Mutating a nanobody against a peroxiredoxin

The target is a peroxiredoxin from unclassified Candidatus Aminicenantes: MAKKMVLALASSGVEKLTVGGIILSGAVAQDMEVKVFLLLGGAYAFRKDVADKIQDPGEAHYNKEELLNGFQRANVPYWLDYYKQAKELGNVTFLLCGTAGKIWISDKPEDFVDLVDEVCGIGEYISSIEEADFHIII

The starting nanobody, numbered sequentially along its chain: EVQLVESGGGLVQAGGSLGLSCSASGLTNGFYFTGWYRQAPGKQREFVARIFSIGVIDYADTVKGRFTISRDNAKNTVYLQMNSLKPEDTAVYYCSSRVSKDLYYWGQGTLVTVSS

Here is the predicted structure of the unmutated complex.
Amino acid sequence: MAKKMVLALASSGVEKLTVGGIILSGAVAQDMEVKVFLLLGGAYAFRKDVADKIQDPGEAHYNKEELLNGFQRANVPYWLDYYKQAKELGNVTFLLCGTAGKIWISDKPEDFVDLVDEVCGIGEYISSIEEADFHIII
Amino acid sequence: EVQLVESGGGLVQAGGSLGLSCSASGLTNGFYFTGWYRQAPGKQREFVARIFSIGVIDYADTVKGRFTISRDNAKNTVYLQMNSLKPEDTAVYYCSSRVSKDLYYWGQGTLVTVSS
Repeated sequence: MAKKMVLALASSGVEKLTVGGIILSGAVAQDMEVKVFLLLGGAYAFRKDVADKIQDPGEAHYNKEELLNGFQRANVPYWLDYYKQAKELGNVTFLLCGTAGKIWISDKPEDFVDLVDEVCGIGEYISSIEEADFHIII
Repeated sequence: EVQLVESGGGLVQAGGSLGLSCSASGLTNGFYFTGWYRQAPGKQREFVARIFSIGVIDYADTVKGRFTISRDNAKNTVYLQMNSLKPEDTAVYYCSSRVSKDLYYWGQGTLVTVSS
């Protein structure tokens, strides 16, 4: 049976979103079933009007120019491409926390990028962690 | 339909180098990954290295620092440069591409023999 991962995105810093995408890519390559939960920072980052414009680090001491130049040298793509790739290549479901969505704009999937599959509450998140082989919050 | 053809296998001395190529046809614009796997006699097939169409690279611990995977998009070809070869690297090396959650393609394999 395929192993199950819960990946929770609580941050909207470009470095955190990128690391989350890299982890998700690895899980897909290992044939894992993954649920990606969009918590506060993830819900912000996945808004239609935001997702293509995130370049700022969340970590206060990072130099933005140095980080972005480093991404370019290492051929790191824009963070959202990891999640698009994972959805196409793997068994990945994206779940928006309804409260987190409302904090930023709404709990309506049409206000978020097409990757978002469902709206959920904390109960589904907790139940999913109970079933998971791996759980990561970033 | 995707077809994968490996080349570059052969006999090499321990400590030497060898480059493998995987020529792909039928891969389209989009997301996929291509990787190298190897199978030594009497062993299970094991992951060596992979590269995603968007550039993410992953290596098995046993080859990190010695092997390098790369891609030439213009030629639709993935390369595996193998340096500091050891006798335990002797195996049939297979190229494989995953193009969707349910679909893998495999090449026929190319033999690499590392003599002491």

All structures and binding effects here are predicted by computation rather than measured.

How does Phe31Tyr/Asp58Tyr affect binding relative to the starting nanobody, our first reference?

Prediction: Favourably; binding improves. In CDR1, Tyr31 keeps phenylalanine's packing against target Lys84, Gln85, Glu88 and Leu89 and adds a hydrogen bond to target Asp81. In CDR2, Tyr58 rests on target Ala29 and Gln30, where aspartate made no lasting contact. Either mutation could be responsible, and this candidate becomes the reference.

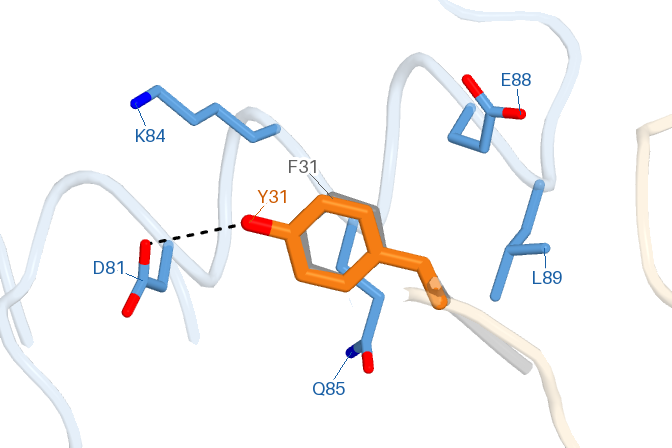
Phe31Tyr beside target Asp81, Lys84, Gln85, Glu88 and Leu89, with the old side chain gray, the new one orange and target residues blue. Each close-up shows one of several predicted models, with close polar atoms joined by dashes; some don't hold up in repeat predictions, and the text doesn't count them.

Should I expect Ile54Leu/Lys101Tyr to leave binding intact, or change it?

Prediction: Change it, greatly for the worse. In the reference, CDR2's Ile54 lies against target Pro77, Asp81, Tyr82 and Gln85, while CDR3's Lys101 touches target Gly90 and forms a backbone hydrogen bond with target Glu88. The candidate cannot be placed reliably on the target, so there are no new contacts to interpret. The reference stays.

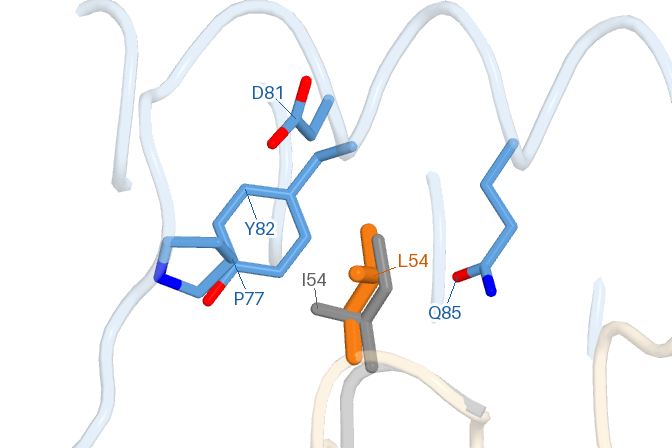
Ile54Leu with target Pro77, Asp81, Tyr82 and Gln85.

In the model, does Gly30Arg/Phe52Leu tighten or loosen the complex?

Prediction: It tightens the complex. Arg30 gives CDR1 a salt bridge to target Asp81, where glycine offered no side chain. In CDR2, Leu52 retains phenylalanine's contacts with target Ala29 and Gln85 but gives up Val28 and Leu89. The charge pair is a plausible source of the gain, though it is not isolated. Both mutations enter the reference.

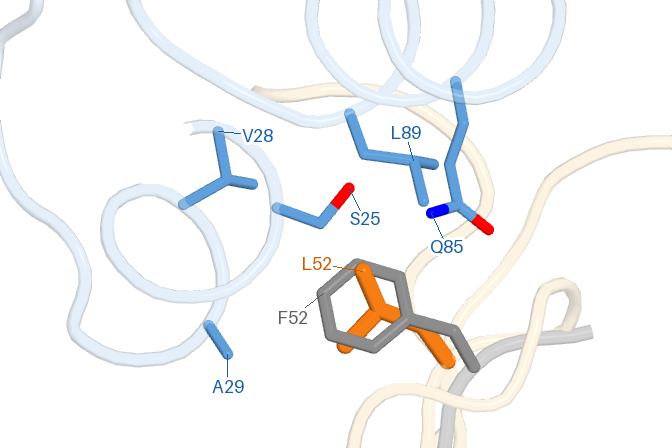
Phe52Leu with target Ser25, Val28, Ala29, Gln85 and Leu89.

Is Ile54Tyr/Arg98Ile favourable or unfavourable for binding?

Prediction: Strongly unfavourable. Tyr54 keeps isoleucine's packing partners, trading a backbone hydrogen bond with target Gln85 for a hydrogen bond to target Asp81. In CDR3, Ile98 merely grazes target Leu89, whereas arginine bonded to that residue's backbone and formed a salt bridge with target Asp31. Losing these polar anchors probably contributes. The reference stands.

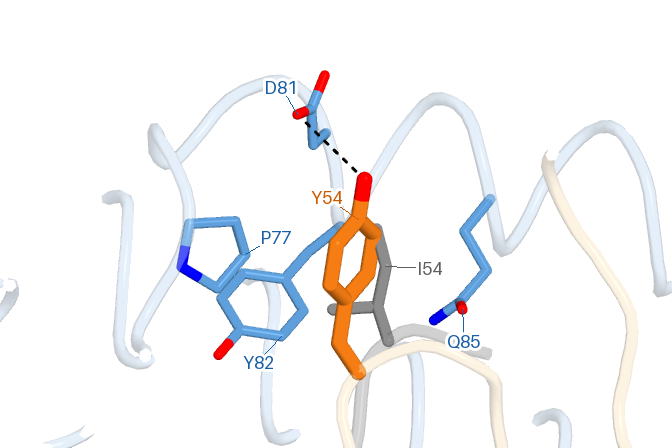
Ile54Tyr with target Pro77, Asp81, Tyr82 and Gln85.

Will Phe33Leu let the binder engage the target more strongly?

Prediction: Yes, more strongly. CDR1's Phe33 packed against target Leu89; Leu33 only brushes that residue and target Ala29, while binder Leu52 now reaches target Leu89. The smaller side chain may let its neighbours settle, although the contacts offer no clear explanation. Leu33 is carried forward.

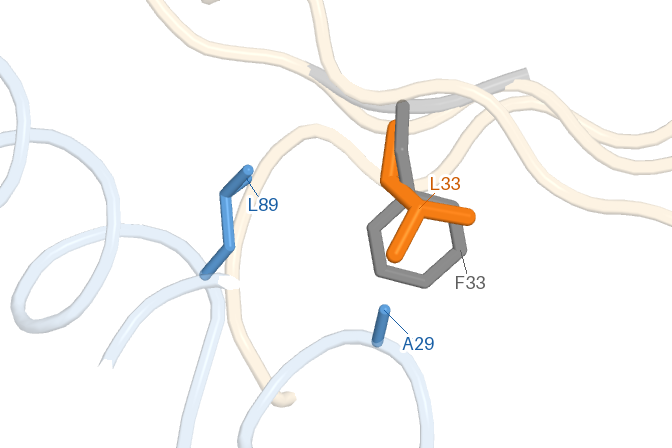
Phe33Leu with target Ala29 and Leu89.

What effect does Ile54Leu/Val56Thr have on binding?

Prediction: A favourable one. Leu54 keeps the contacts with target Pro77, Tyr82 and Gln85 and regains target Asp81. Nearby in CDR2, Thr56 packs on target Ser25 as valine did, and its hydroxyl adds a hydrogen bond there. Both join the reference. Since leucine is tolerated here, Lys101Tyr is the likelier cause of the earlier Ile54Leu/Lys101Tyr result, though the surrounding residues have changed.

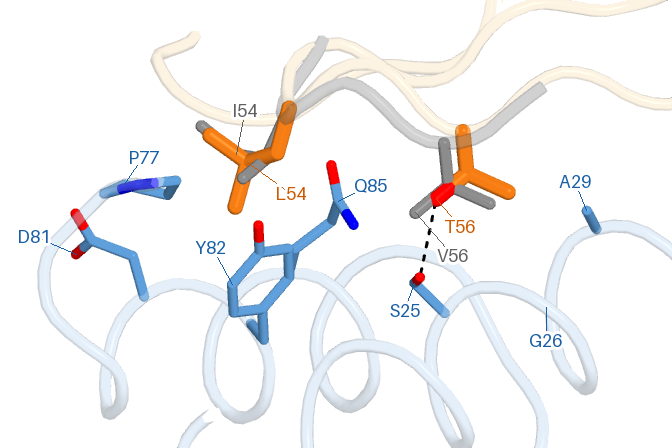
Ile54Leu/Val56Thr with target Ser25, Ala29, Pro77, Asp81, Tyr82 and Gln85.

Should I expect Tyr32Trp to preserve binding, or alter it?

Prediction: Preserve it, more or less. Both aromatic rings at this CDR1 position only skim target Leu89, so the extra bulk apparently finds nothing to grip. The reference keeps Tyr32.

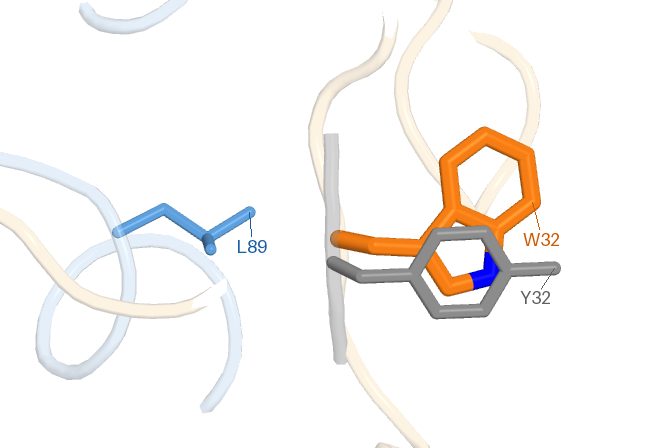
Tyr32Trp with target Leu89.

Is the modelled complex tighter or looser with Tyr31Thr/Leu54Phe?

Prediction: Much looser. Thr31 hydrogen-bonds to target Glu88 but loses tyrosine's contacts with target Asp81 and Lys84. Phe54 keeps leucine's packing partners without the backbone bond to target Gln85. Binder Arg30, Ser53 and Thr56 each lose a polar contact too, suggesting that a shorter side chain at 31, a bulkier one at 54, or both unsettle the loops. Neither mutation is kept.

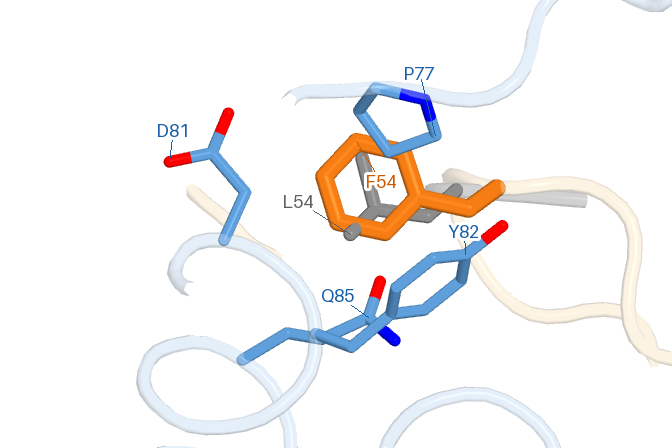
Leu54Phe with target Pro77, Asp81, Tyr82 and Gln85.

Does Arg30Tyr/Arg50Gly count as favourable or unfavourable?

Prediction: Unfavourable. Tyr30 scarcely reaches target Asp81, arginine's salt-bridge partner. In CDR2, Arg50 packed on target Ala29, bonded to its backbone and paired with target Asp31; glycine does none of this. Two charge pairs disappear together, so their separate costs are unknown. The reference is unchanged.

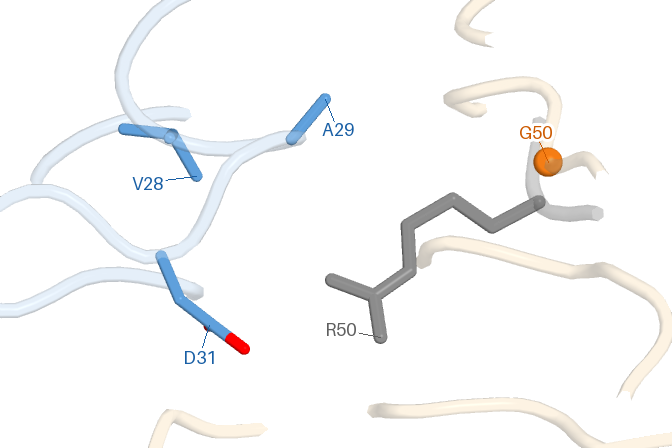
Arg50Gly with target Val28, Ala29 and Asp31.

Will Thr56Ile/Tyr58Ala strengthen the binder's hold?

Prediction: No, it weakens it. Ile56 still touches target Ser25 but has no hydroxyl to bond with it. Ala58 remains against target Ala29 and Gln30, with much less surface than tyrosine. Either loss could matter, and the reference stays.

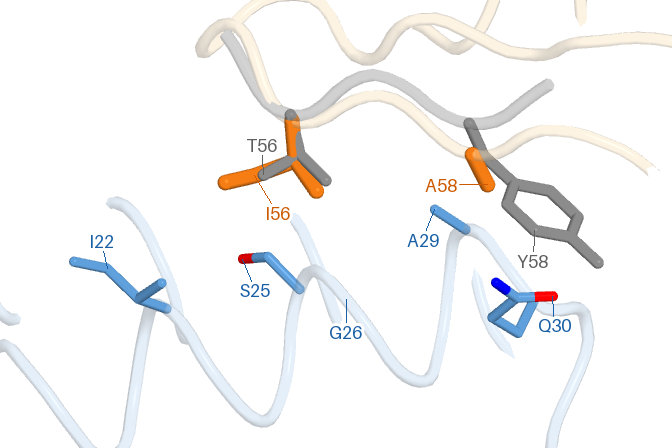
Thr56Ile/Tyr58Ala with target Ile22, Ser25, Gly26, Ala29 and Gln30.

How would you characterise the effect of Leu33Phe/Thr56Ser on binding?

Prediction: Unfavourable; binding suffers badly. Phe33, like leucine, hardly meets target Leu89, and Ser56 keeps threonine's packing and hydrogen bond with target Ser25. Binder Ser53 loses its backbone bond to target Gln85, but the contacts do not explain so large a drop. Its direction agrees with the earlier preference for Leu33, which the reference retains along with Thr56.

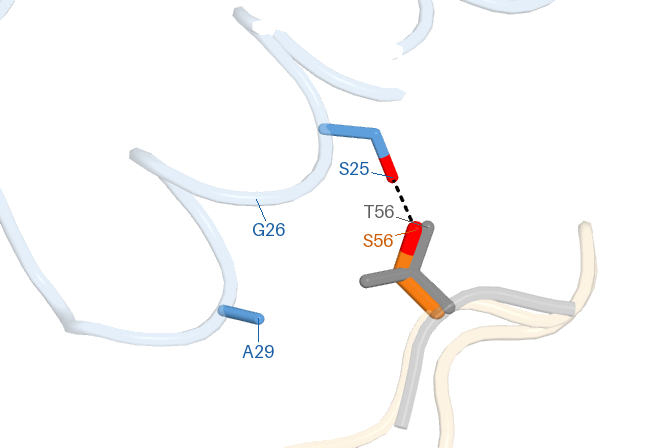
Thr56Ser with target Ser25, Gly26 and Ala29.

Should I expect Tyr31Trp/Tyr58His to change binding, or leave it intact?

Prediction: Leave it roughly intact. Trp31 loses the hydrogen bond to target Asp81 but covers the same stretch of helix, plus target Leu89. His58 contacts target Ala29 and Gln30 as tyrosine did. Ring packing may matter more than the hydroxyls at these positions. The reference keeps both tyrosines.

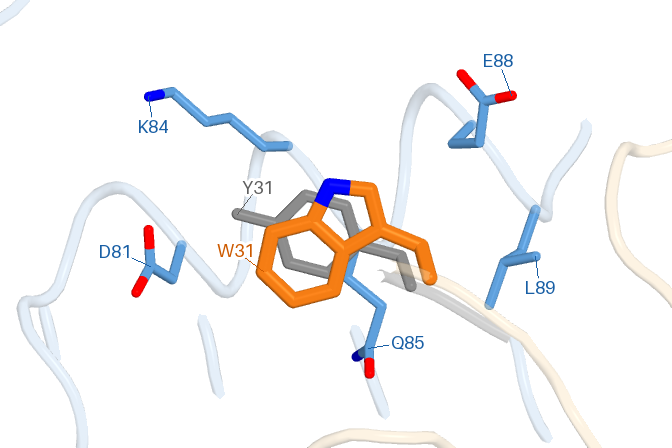
Tyr31Trp with target Asp81, Lys84, Gln85, Glu88 and Leu89.

Does Arg30Leu/Leu54Asn tighten or loosen the computed complex?

Prediction: It loosens it sharply. Leu30 cannot replace the salt bridge to target Asp81 and makes no stable contact. Polar Asn54 loses target Pro77, Asp81 and the backbone bond to Gln85. It hydrogen-bonds to target Ser25 while binder Thr56 stops doing so, an exchange that seems to add little. Neither mutation is adopted.

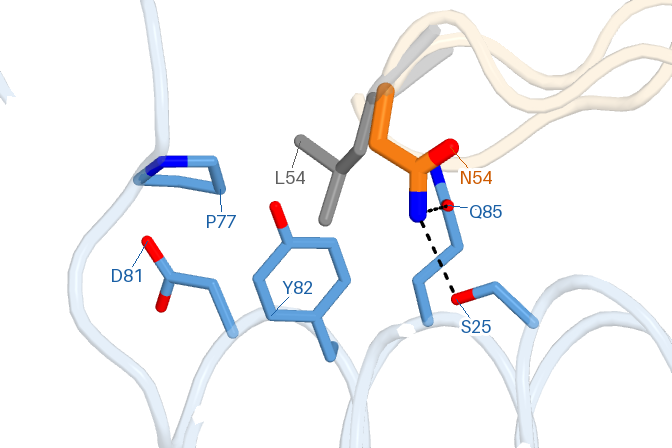
Leu54Asn with target Ser25, Pro77, Asp81, Tyr82 and Gln85.

Is Tyr32Lys favourable or unfavourable?

Prediction: Unfavourable. Where tyrosine just brushed target Leu89, lysine packs against target Glu88 and Leu89 and forms a salt bridge with Glu88. These added contacts do not explain the decline. Because tryptophan was tolerated, an aromatic ring here may help support the binder's own loop. Tyr32 stays.

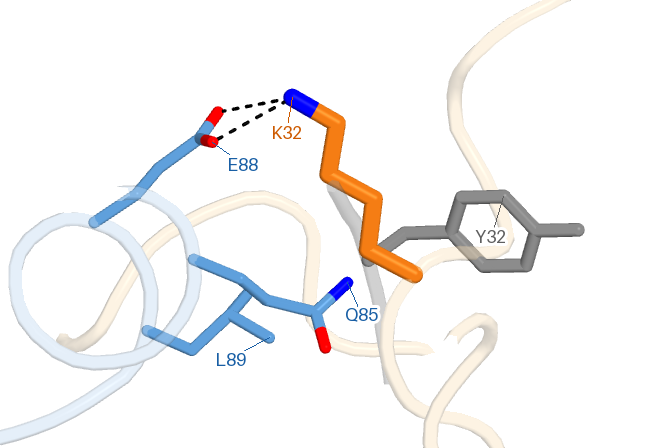
Tyr32Lys with target Gln85, Glu88 and Leu89.

Will Arg30Phe/Val99Ile let the nanobody bind more strongly?

Prediction: No, less strongly. Phe30 has no persistent target contact, so the salt bridge to target Asp81 goes unreplaced. In CDR3, Ile99 only grazes target Glu88 and Leu89, as valine did. The missing charge is the more visible explanation, but Ile99 may contribute. The reference holds.

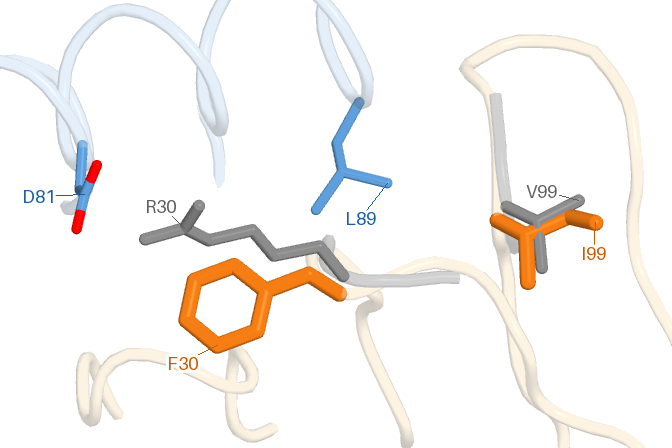
Arg30Phe/Val99Ile with target Asp81 and Leu89.

What does Thr56Glu/Val99Ile do to binding?

Prediction: Binding suffers. Glu56 packs on target Ser25 and Tyr82 but loses threonine's hydrogen bond to Ser25, and its charge finds no partner, which may be costly. Ile99 again remains marginal, though its effect is not separated. Both mutations are dropped.

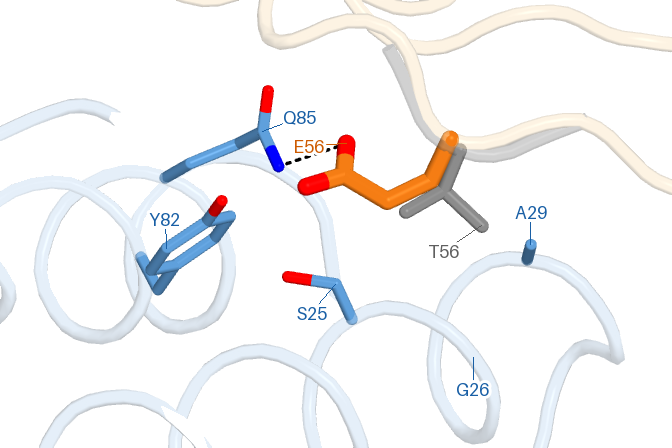
Thr56Glu with target Ser25, Gly26, Ala29, Tyr82 and Gln85.

Should I expect Arg50Tyr to leave binding as it is, or change it?

Prediction: Change it, for the worse. Tyr50 still packs on target Ala29 but loses the bond to its backbone and the salt bridge to target Asp31. Binder Ser53, Arg98 and Lys101 also lose hydrogen bonds. As a lone mutation, this suggests that arginine's polar contacts steady the wider interface. The reference keeps Arg50.

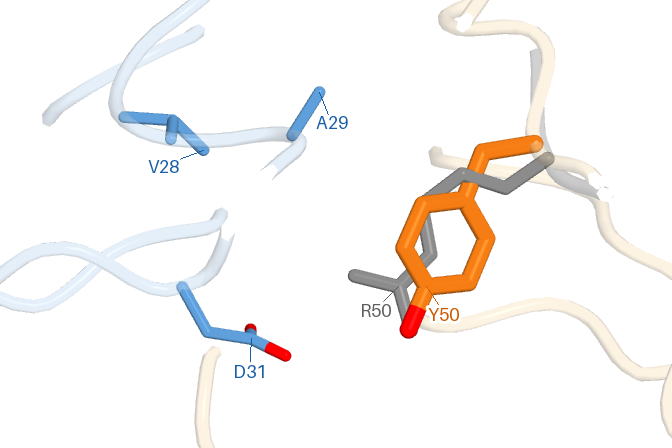
Arg50Tyr with target Val28, Ala29 and Asp31.

The best design overall carries Gly30Arg/Phe31Tyr/Phe33Leu/Phe52Leu/Ile54Leu/Val56Thr/Asp58Tyr. Its interface is confidently modelled, and it is predicted to bind far better than the starting nanobody.

Its sequence is: EVQLVESGGGLVQAGGSLGLSCSASGLTNRYYLTGWYRQAPGKQREFVARILSLGTIYYADTVKGRFTISRDNAKNTVYLQMNSLKPEDTAVYYCSSRVSKDLYYWGQGTLVTVSS

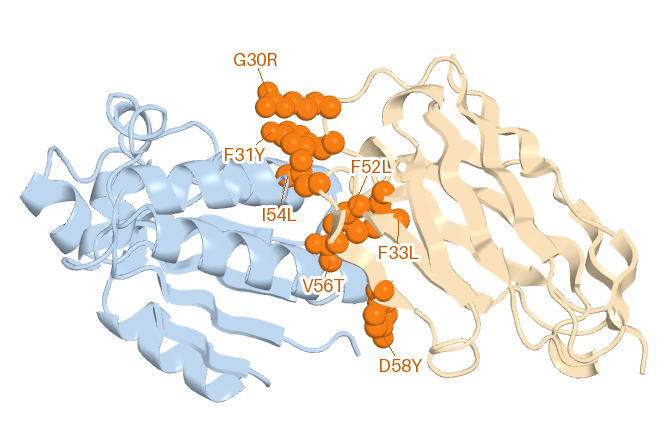
The final complex, with the target pale blue, the binder pale orange and side chains that differ from the start as orange spheres.

The predictions favour a binder that spans two target helices, one bearing Ser25 and Ala29 and the other running from Asp81 to Leu89. They favour arginines facing the target's aspartates: binder Arg30 at Asp81, and binder Arg50 and Arg98 at Asp31. Only Arg50 is tested alone.

For packing, they favour aromatic rings at binder positions 31 and 58, and leucines at 33, 52 and 54, the last lying against target Pro77, Tyr82 and Gln85. Binder Thr56 suits target Ser25, while binder Ser53 and Lys101 supply hydrogen bonds to target Gln85 and Glu88, respectively.

The predictions discourage removing those arginines, restoring Phe33 or placing lysine at binder position 32. On the weaker evidence of paired mutations, they also discourage aromatic or polar residues at 54, small ones at 31 or 58, replacements for Thr56, isoleucine at 99 and tyrosine at 101.